Editing a minibinder against an ApeI dehydratase-like protein

The target, an ApeI dehydratase-like domain-containing protein from Pseudoalteromonas luteoviolacea (possibly one domain of it): MNKEIKIPESQVVTENQQEVVLQLSITADVMYFQGHFPNAPVLPGVVLLDWAVQFAQRYFPFFSAHVMEVQALKFQKVIHPNSQVILNLNKSGDNKVVFRYHSCEGLHGAGRLLF

The starting design, a helical minibinder of 94 residues: ENYMKEFLEENPRAQKLVKKVLMSYFGLKEYEKETDELIEKLKKAKTLKEVAKEIKKFFKKVVPKEKILKYRKQLAQLLFGPGLAEIAEKLMNQ

Modelled complex:
Amino acid sequence: MNKEIKIPESQVVTENQQEVVLQLSITADVMYFQGHFPNAPVLPGVVLLDWAVQFAQRYFPFFSAHVMEVQALKFQKVIHPNSQVILNLNKSGDNKVVFRYHSCEGLHGAGRLLF
Amino acid sequence: ENYMKEFLEENPRAQKLVKKVLMSYFGLKEYEKETDELIEKLKKAKTLKEVAKEIKKFFKKVVPKEKILKYRKQLAQLLFGPGLAEIAEKLMNQ
Repeated sequence: MNKEIKIPESQVVTENQQEVVLQLSITADVMYFQGHFPNAPVLPGVVLLDWAVQFAQRYFPFFSAHVMEVQALKFQKVIHPNSQVILNLNKSGDNKVVFRYHSCEGLHGAGRLLF
Repeated sequence: ENYMKEFLEENPRAQKLVKKVLMSYFGLKEYEKETDELIEKLKKAKTLKEVAKEIKKFFKKVVPKEKILKYRKQLAQLLFGPGLAEIAEKLMNQ
């Protein structure tokens, strides 16, 4: 049985047919550690991408079972352990979702998903 | 010592997403076999230096020379985030 990427605790701030806003509690147990690299916790952009896909599939249930295309990826500010981050999911048309992770520190990650 | 091995070996969703990004986002759809080989090598890489070496070899094989540094930078940011991407890029430039 293969492990899945651990999803952070979330609380819905806004939910309608076009927009979902989630407050995420990013704890250390969802971080990775580079072993011989001096004690730096890592939250890879691919993890943020996977979380966005899973949350989009949860909140917009008429998307296909698979992401068909990923566009406009941007990863900027580091997410620190034990922080609060807002995830915006904005649906466009029948099969597109724009995701943005942000906090008081600024933009952490963004992209567009096609289902 | 390298989280990439753990991340990919235990997470089939992550493997599929990395492949999807390489093939569709970077426009490397005709290089599916090479992409699969890269993913298998990343699953076995034990150090960041080994990861950087495999990424460097992959892009040299599949992209024009003038785009190699841009694509390596973008992939490093995806795989490592902005904090560690600079270190990975330095290793790829050796």

The site centres on a target helix that begins with Gly45, offers nonpolar Val46, Val47 and Leu49, and continues through acidic Asp50. To one side lies an aromatic loop containing Tyr32, Phe33, His36 and Phe37. To the other, a stretch from Met68 to Val78 offers backbone hydrogen bonds and the hydrophobic side chains of Leu73 and Phe75.

Every structure and binding outcome here comes from computation rather than experiment. Each trial is compared with the working design, the best found up to that point.

Trial 1 combines E10G, L17R and G83K. In the binder, Glu10 makes a backbone hydrogen bond with target Lys3, Leu17 rests against target Val46, Leu49 and Asp50, and Gly83 grazes target Val78. Is the combination deleterious to predicted binding? Yes, severely, and it is dropped. The variant cannot be placed reliably on the target. Arginine may be ill suited to a partly nonpolar patch, and glycine can loosen a helix, but no single edit can be blamed.

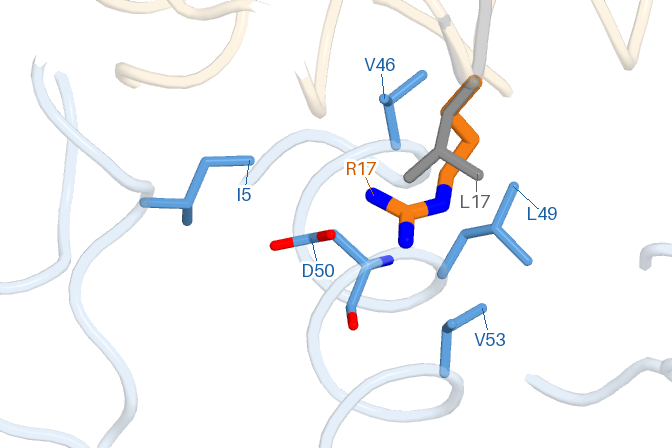
L17R laid onto the earlier design's pose, with the old side chain gray, the new one orange, and target Ile5, Val46, Leu49, Asp50 and Val53 blue. Only one of the repeated predictions is pictured each time, with dashes for its possible hydrogen bonds; a bond that most other predictions lack is treated as absent in the text.

Trial 2 makes V63A in a binder loop, where Val63 has no lasting contact with the target. Does this reduce how well the binder holds on? No, the predicted hold becomes firmer, and V63A enters the working design. Ala63 makes no lasting contact either, so the contacts do not explain the gain.

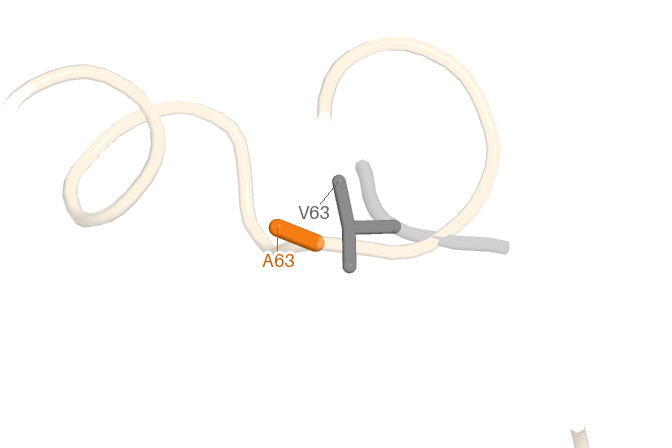
V63A, with no target residue near enough to be drawn.

Trial 3 makes L75I in the binder's fifth helix, where Leu75 does not consistently meet the target. Is it true that this would impair recognition? True, predicted recognition is impaired, and Leu75 stays. Isoleucine also finds no regular partner, while binder Asn11 loses target Ile5, and binder Leu17 and Val18 lose target Val46. A side chain that branches close to the backbone may disturb the binder's own packing and displace its binding face.

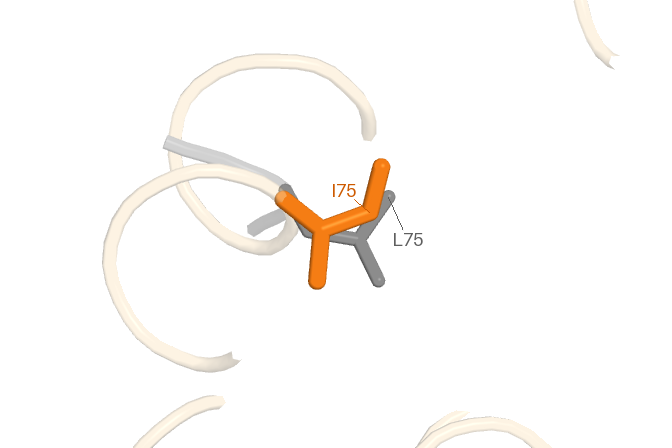
L75I, with no target residue within drawing distance.

Trial 4 makes Y25A in the binder's second helix, removing a ring that lies along target Val70, Gln71, Ala72 and Leu73. Which direction does the predicted affinity move? Upward, and Y25A joins V63A in the working design. Binder Ala25 and Ser24 both form hydrogen bonds to the backbone of target Val70, and binder Lys29 gains a salt bridge with target Glu69. The smaller residue probably lets the helix settle against the target's strand.

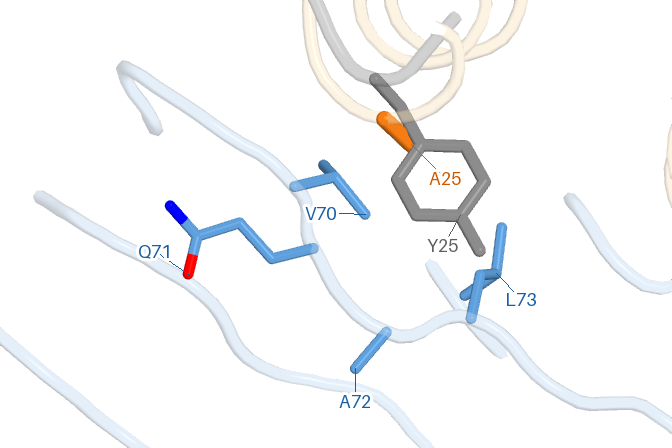
Y25A beside target Val70, Gln71, Ala72 and Leu73.

Trial 5 makes F7W in the binder's first helix, where Phe7 nestles among target Tyr32, Phe33, Val46 and Val47. Is this a favourable change for binding? No, it is predicted to be unfavourable, and Phe7 is retained. Of those partners, tryptophan keeps only Val46. Its larger ring system seems unable to sit where the phenyl ring does, between the aromatic loop and the central helix.

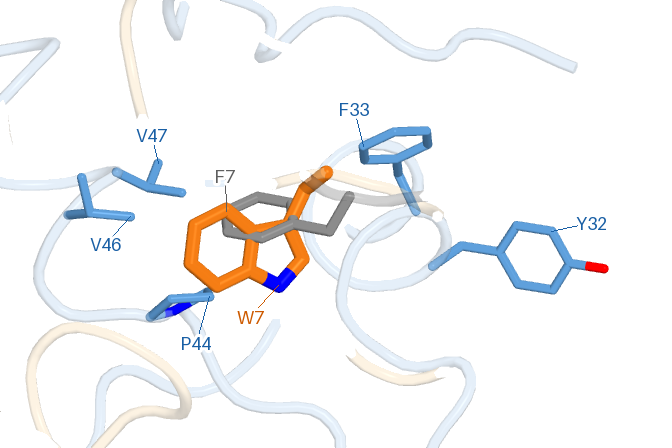
F7W with target Tyr32, Phe33, Pro44, Val46 and Val47.

Trial 6 makes L84D in the binder's sixth helix, where Leu84 touches target Phe37. Is it deleterious to binding? Yes, the prediction is worse, and leucine stays. Aspartate meets target His36 and hydrogen-bonds to its backbone, but the Phe37 contact goes. Binder Val18 also loses target Val46, and binder Pro82 loses target Gln76. The new bond apparently does not repay the lost packing and the cost of drawing a charge away from water.

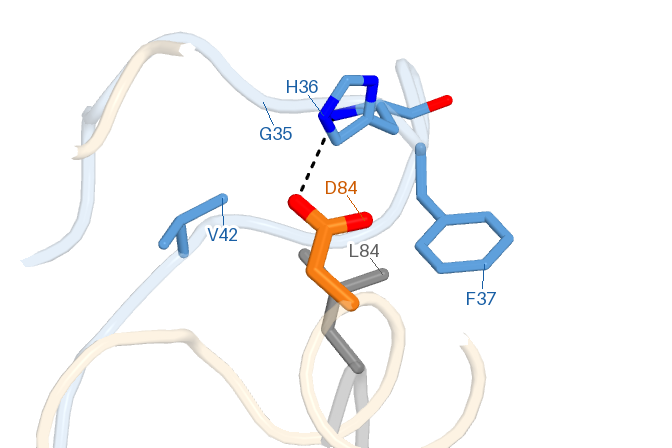
L84D near target Gly35, His36, Phe37 and Val42.

Trial 7 makes L17K in the binder's second helix, replacing the leucine that covers target Val46, Leu49 and Asp50. Does this loosen the binder's hold? Yes, the predicted hold is greatly reduced, and the edit is discarded. Lysine forms a salt bridge with target Asp50 and touches Leu49 and Val53, but leaves Val46. Further along, the links from binder Ala25 to target Val70 and from binder Lys29 to target Glu69 disappear. This position appears to need nonpolar bulk more than a complementary charge.

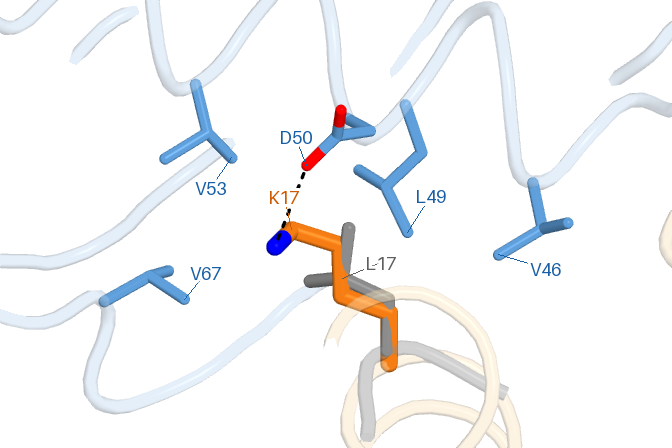
L17K facing target Val46, Leu49, Asp50, Val53 and Val67.

Trial 8 combines Y3L, N11W and S24H. In the working design, Tyr3 lies against target Phe33, His36 and Phe37, Asn11 touches target Ile5, and Ser24 meets target Glu69 while bonding to the backbone of Val70. Is it true that these edits would impair recognition? True, predicted recognition is much poorer, and none is kept. Leu3 contacts target Tyr32 and His36 but leaves the phenylalanines, Trp11 spreads onto the central helix, and His24 lacks the Val70 bond. Binder Val18 also loses target Val46. Those losses may outweigh tryptophan's added contacts, though the edits cannot be judged separately.

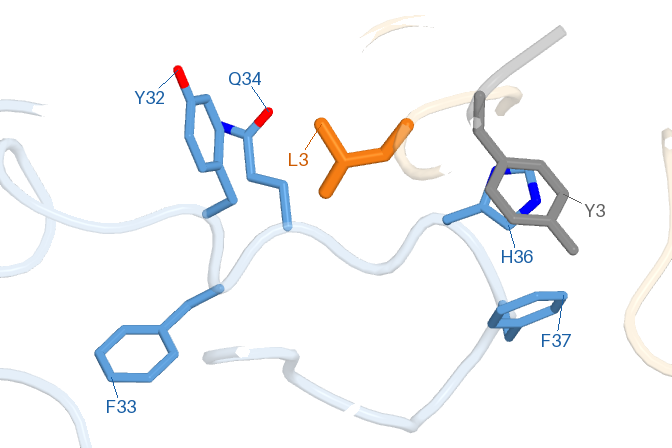
Y3L among target Tyr32, Phe33, Gln34, His36 and Phe37.

Trial 9 makes L78F in the binder's fifth helix. Leu78 hydrogen-bonds through its backbone to target Gly45 and Val46, and its side chain meets Val46 and Phe75. Which way does the predicted affinity move? Sharply downward, so Leu78 stays. Phenylalanine keeps those interactions and also reaches target Leu49 and Leu73. However, binder Gln77 loses its hydrogen bonds to target Gly45 and Phe75, and binder Val18 loses target Val46. The ring probably overfills the space and pushes its neighbours away.

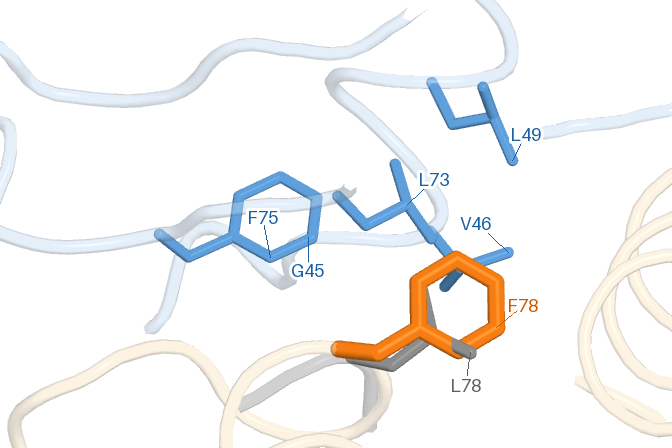
L78F with target Gly45, Val46, Leu49, Leu73 and Phe75.

Trial 10 combines K20G, Q74Y and L79W. In the binder, Lys20 leans on target Met68, Gln74 hydrogen-bonds to the backbone of target Leu73, and Leu79 only brushes target Phe33 and Pro44. Is this set favourable for binding? No, it is predicted to be highly unfavourable and is set aside. No dependable bound arrangement emerges. A glycine within one helix and bulky rings in another could each distort the binder, and their effects are not separated.

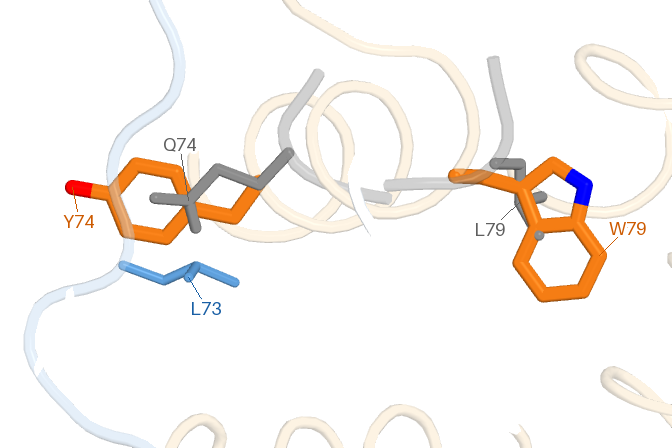
Q74Y and L79W, drawn with target Leu73.

Trial 11 makes V21M in the binder's second helix, where Val21 sits against target Val70 and Leu73. Is this deleterious to predicted binding? Yes, strongly, and valine remains. Methionine keeps only Leu73, while binder Ala25 loses its bond to target Val70 and binder Lys29 its salt bridge to target Glu69. The longer side chain may prop the helix away from the strand.

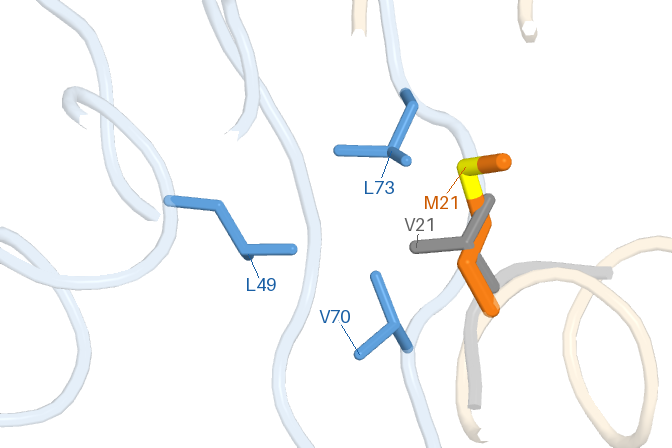
V21M beside target Leu49, Val70 and Leu73.

Trial 12 makes L17V, shortening the binder side chain that spans target Val46, Leu49 and Asp50. Does this reduce the binder's hold? Yes, the computed hold is far weaker, and Leu17 is kept. Valine reaches only target Leu49. Taken with L17K, this suggests that the position needs both leucine's nonpolar character and its reach.

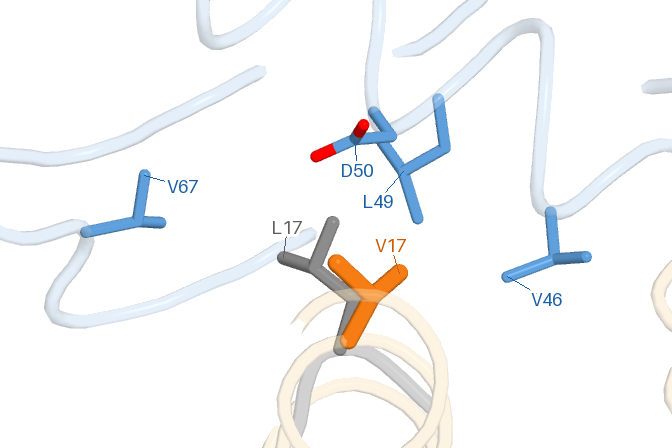
L17V opposite target Val46, Leu49, Asp50 and Val67.

Trial 13 combines Y3F, S24T and Q74M. Binder Tyr3 contacts target Phe33, His36 and Phe37, binder Ser24 engages target Glu69 and the Val70 backbone, and binder Gln74 bonds to the backbone of target Leu73. Is it true that recognition would suffer? Not true; predicted recognition improves, and all three edits enter the working design. Phe3 and Thr24 preserve their predecessors' contacts, while Met74 trades the hydrogen bond for packing against target Leu73. The salt bridge from binder Lys29 to target Glu69 goes, so it seems dispensable. A better nonpolar fit is a plausible explanation, but the credit belongs to the set.

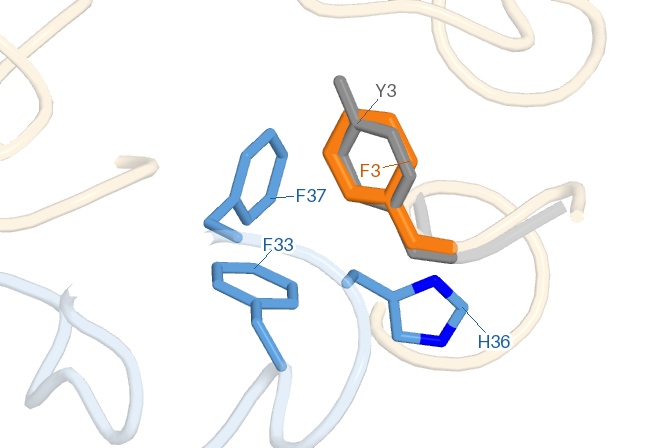
Y3F with target Phe33, His36 and Phe37.

Trial 14 makes R13Y in the binder's second helix, where Arg13 forms a salt bridge with target Asp50 and touches Gln54. Where does the predicted affinity go? Steeply downward, and Arg13 stays. The binder shifts position, with tyrosine hydrogen-bonding to target Glu4 and lying against Lys6, Met31 and Tyr32. Binder Phe3 loses target Phe33 and His36, and binder Phe7 moves from target Tyr32 to Gly35 and His36. The charge pair likely helps keep the binder in register.

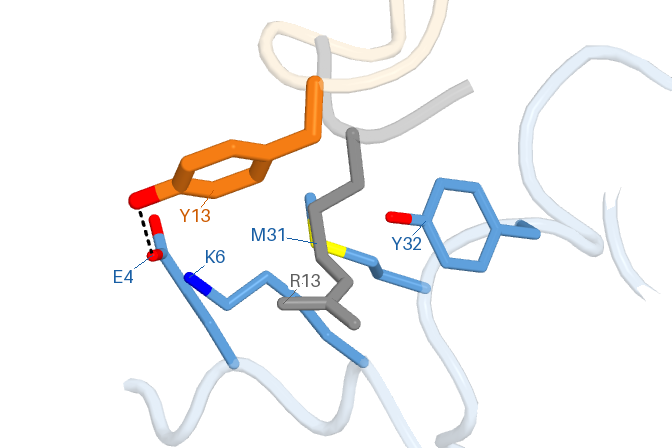
R13Y, with the old binder laid onto the new pose, near target Glu4, Lys6, Met31 and Tyr32.

Trial 15 combines F3S, E10A and L17E. In the binder, Phe3 sits against the target's aromatic loop, Glu10 forms a salt bridge with target Lys3, and Leu17 now touches target Leu49 and Asp50. Are these changes favourable for binding? No, they are predicted to be very unfavourable, and all are dropped. Ser3 retains only target Phe33, Ala10 touches target Lys3 without a salt bridge, and Glu17 puts a negative charge beside target Asp50. Repulsion and lost aromatic packing may both contribute, in unknown shares.

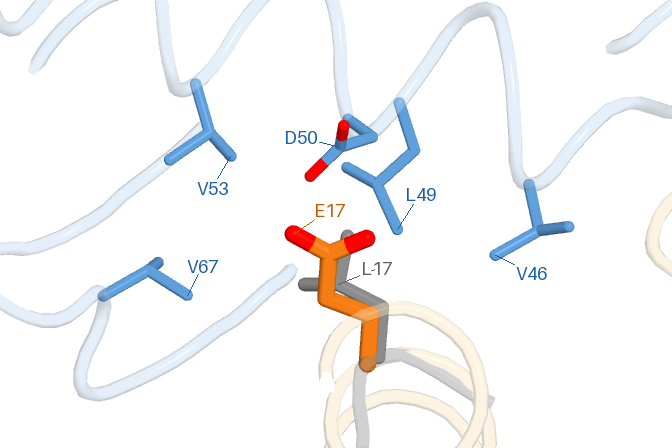
L17E alongside target Val46, Leu49, Asp50, Val53 and Val67.

Trial 16 makes F80N in the binder's fifth helix, where Phe80 meets target Phe33. Is it deleterious to binding? Yes, the predicted loss is large, and Phe80 remains. Asparagine finds no lasting partner and the binder shifts, with its Phe3 and Phe7 both leaving target Phe33. New contacts with target Gly35, His36 and Pro38 evidently do not compensate. Phe80 probably completes an aromatic cluster that steadies the first helix.

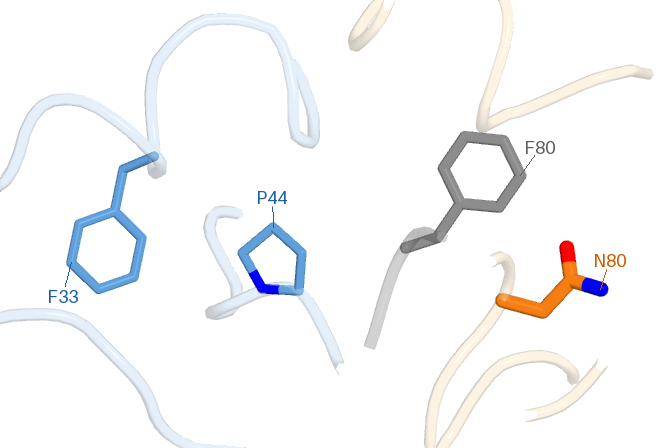
F80N near target Phe33 and Pro44.

Trial 17 combines R13K, L17D and Q77F. In the binder, Arg13 pairs with target Asp50, Leu17 touches target Leu49 and Asp50, and Gln77 hydrogen-bonds to the backbones of target Gly45 and Phe75. Do these edits weaken the hold? Yes, the predicted hold is greatly reduced, and the working design stands. The modelled placement is too uncertain to give contacts. Aspartate could repel target Asp50, and phenylalanine cannot make glutamine's side-chain hydrogen bond, but neither cause is isolated.

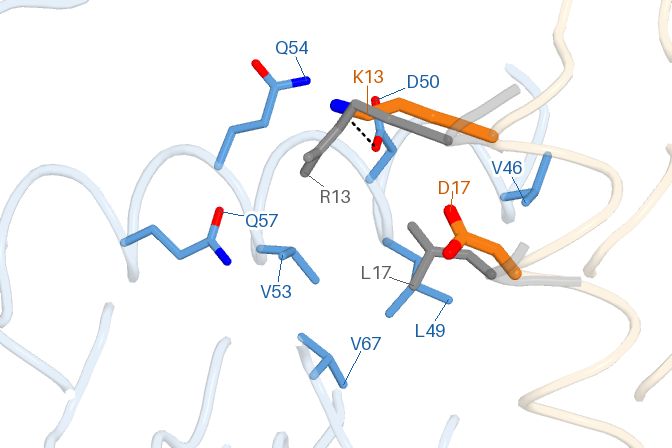
R13K and L17D with target residues including Val46, Leu49, Asp50 and Gln54.

The best design overall comes from trial 13 and carries Y3F, S24T, Y25A, V63A and Q74M. It is predicted to bind far better than the starting design, with a confidently modelled interface.

Its sequence: ENFMKEFLEENPRAQKLVKKVLMTAFGLKEYEKETDELIEKLKKAKTLKEVAKEIKKFFKKVAPKEKILKYRKMLAQLLFGPGLAEIAEKLMNQ

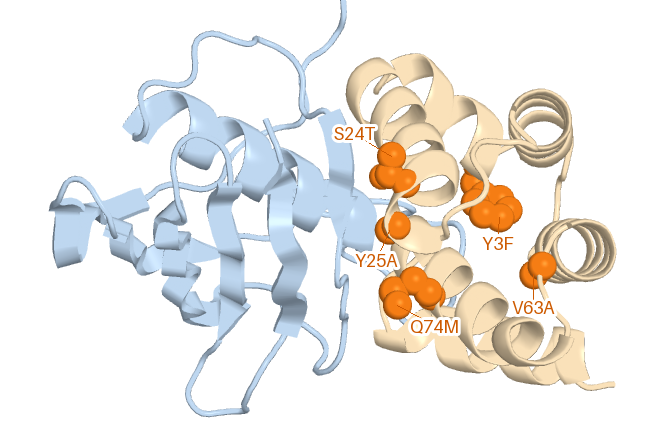
The whole final complex, with the target pale blue, the binder pale orange, and side chains that differ from the start as orange spheres.

Against this target, the predictions favor closely fitted nonpolar side chains. Phenylalanines at binder positions 3, 7 and 80 gather around target Phe33, and binder Leu84 covers target Phe37. Binder Leu17 and Leu78 suit the central helix, and compact Val21 fits against target Val70 and Leu73. Beside this core, the predictions favor binder Arg13 paired with target Asp50, and a small residue at position 25 that lets it and position 24 bond to the target's Val70 backbone. The best design also keeps backbone bonds from binder Gln77 and Leu78 to the start of the central helix. Binder Thr24 and Met74 are supported only together with Phe3, while Ala63 and Leu75 are preferred for reasons that involve no direct contact.

The predictions disfavor charge or a shorter side chain at binder position 17, extra bulk at 7, 21 or 78, polar replacements at 80 or 84, and tyrosine in place of Arg13. An added salt bridge or a broader contact is not expected to help when it costs the fit of the surrounding interface.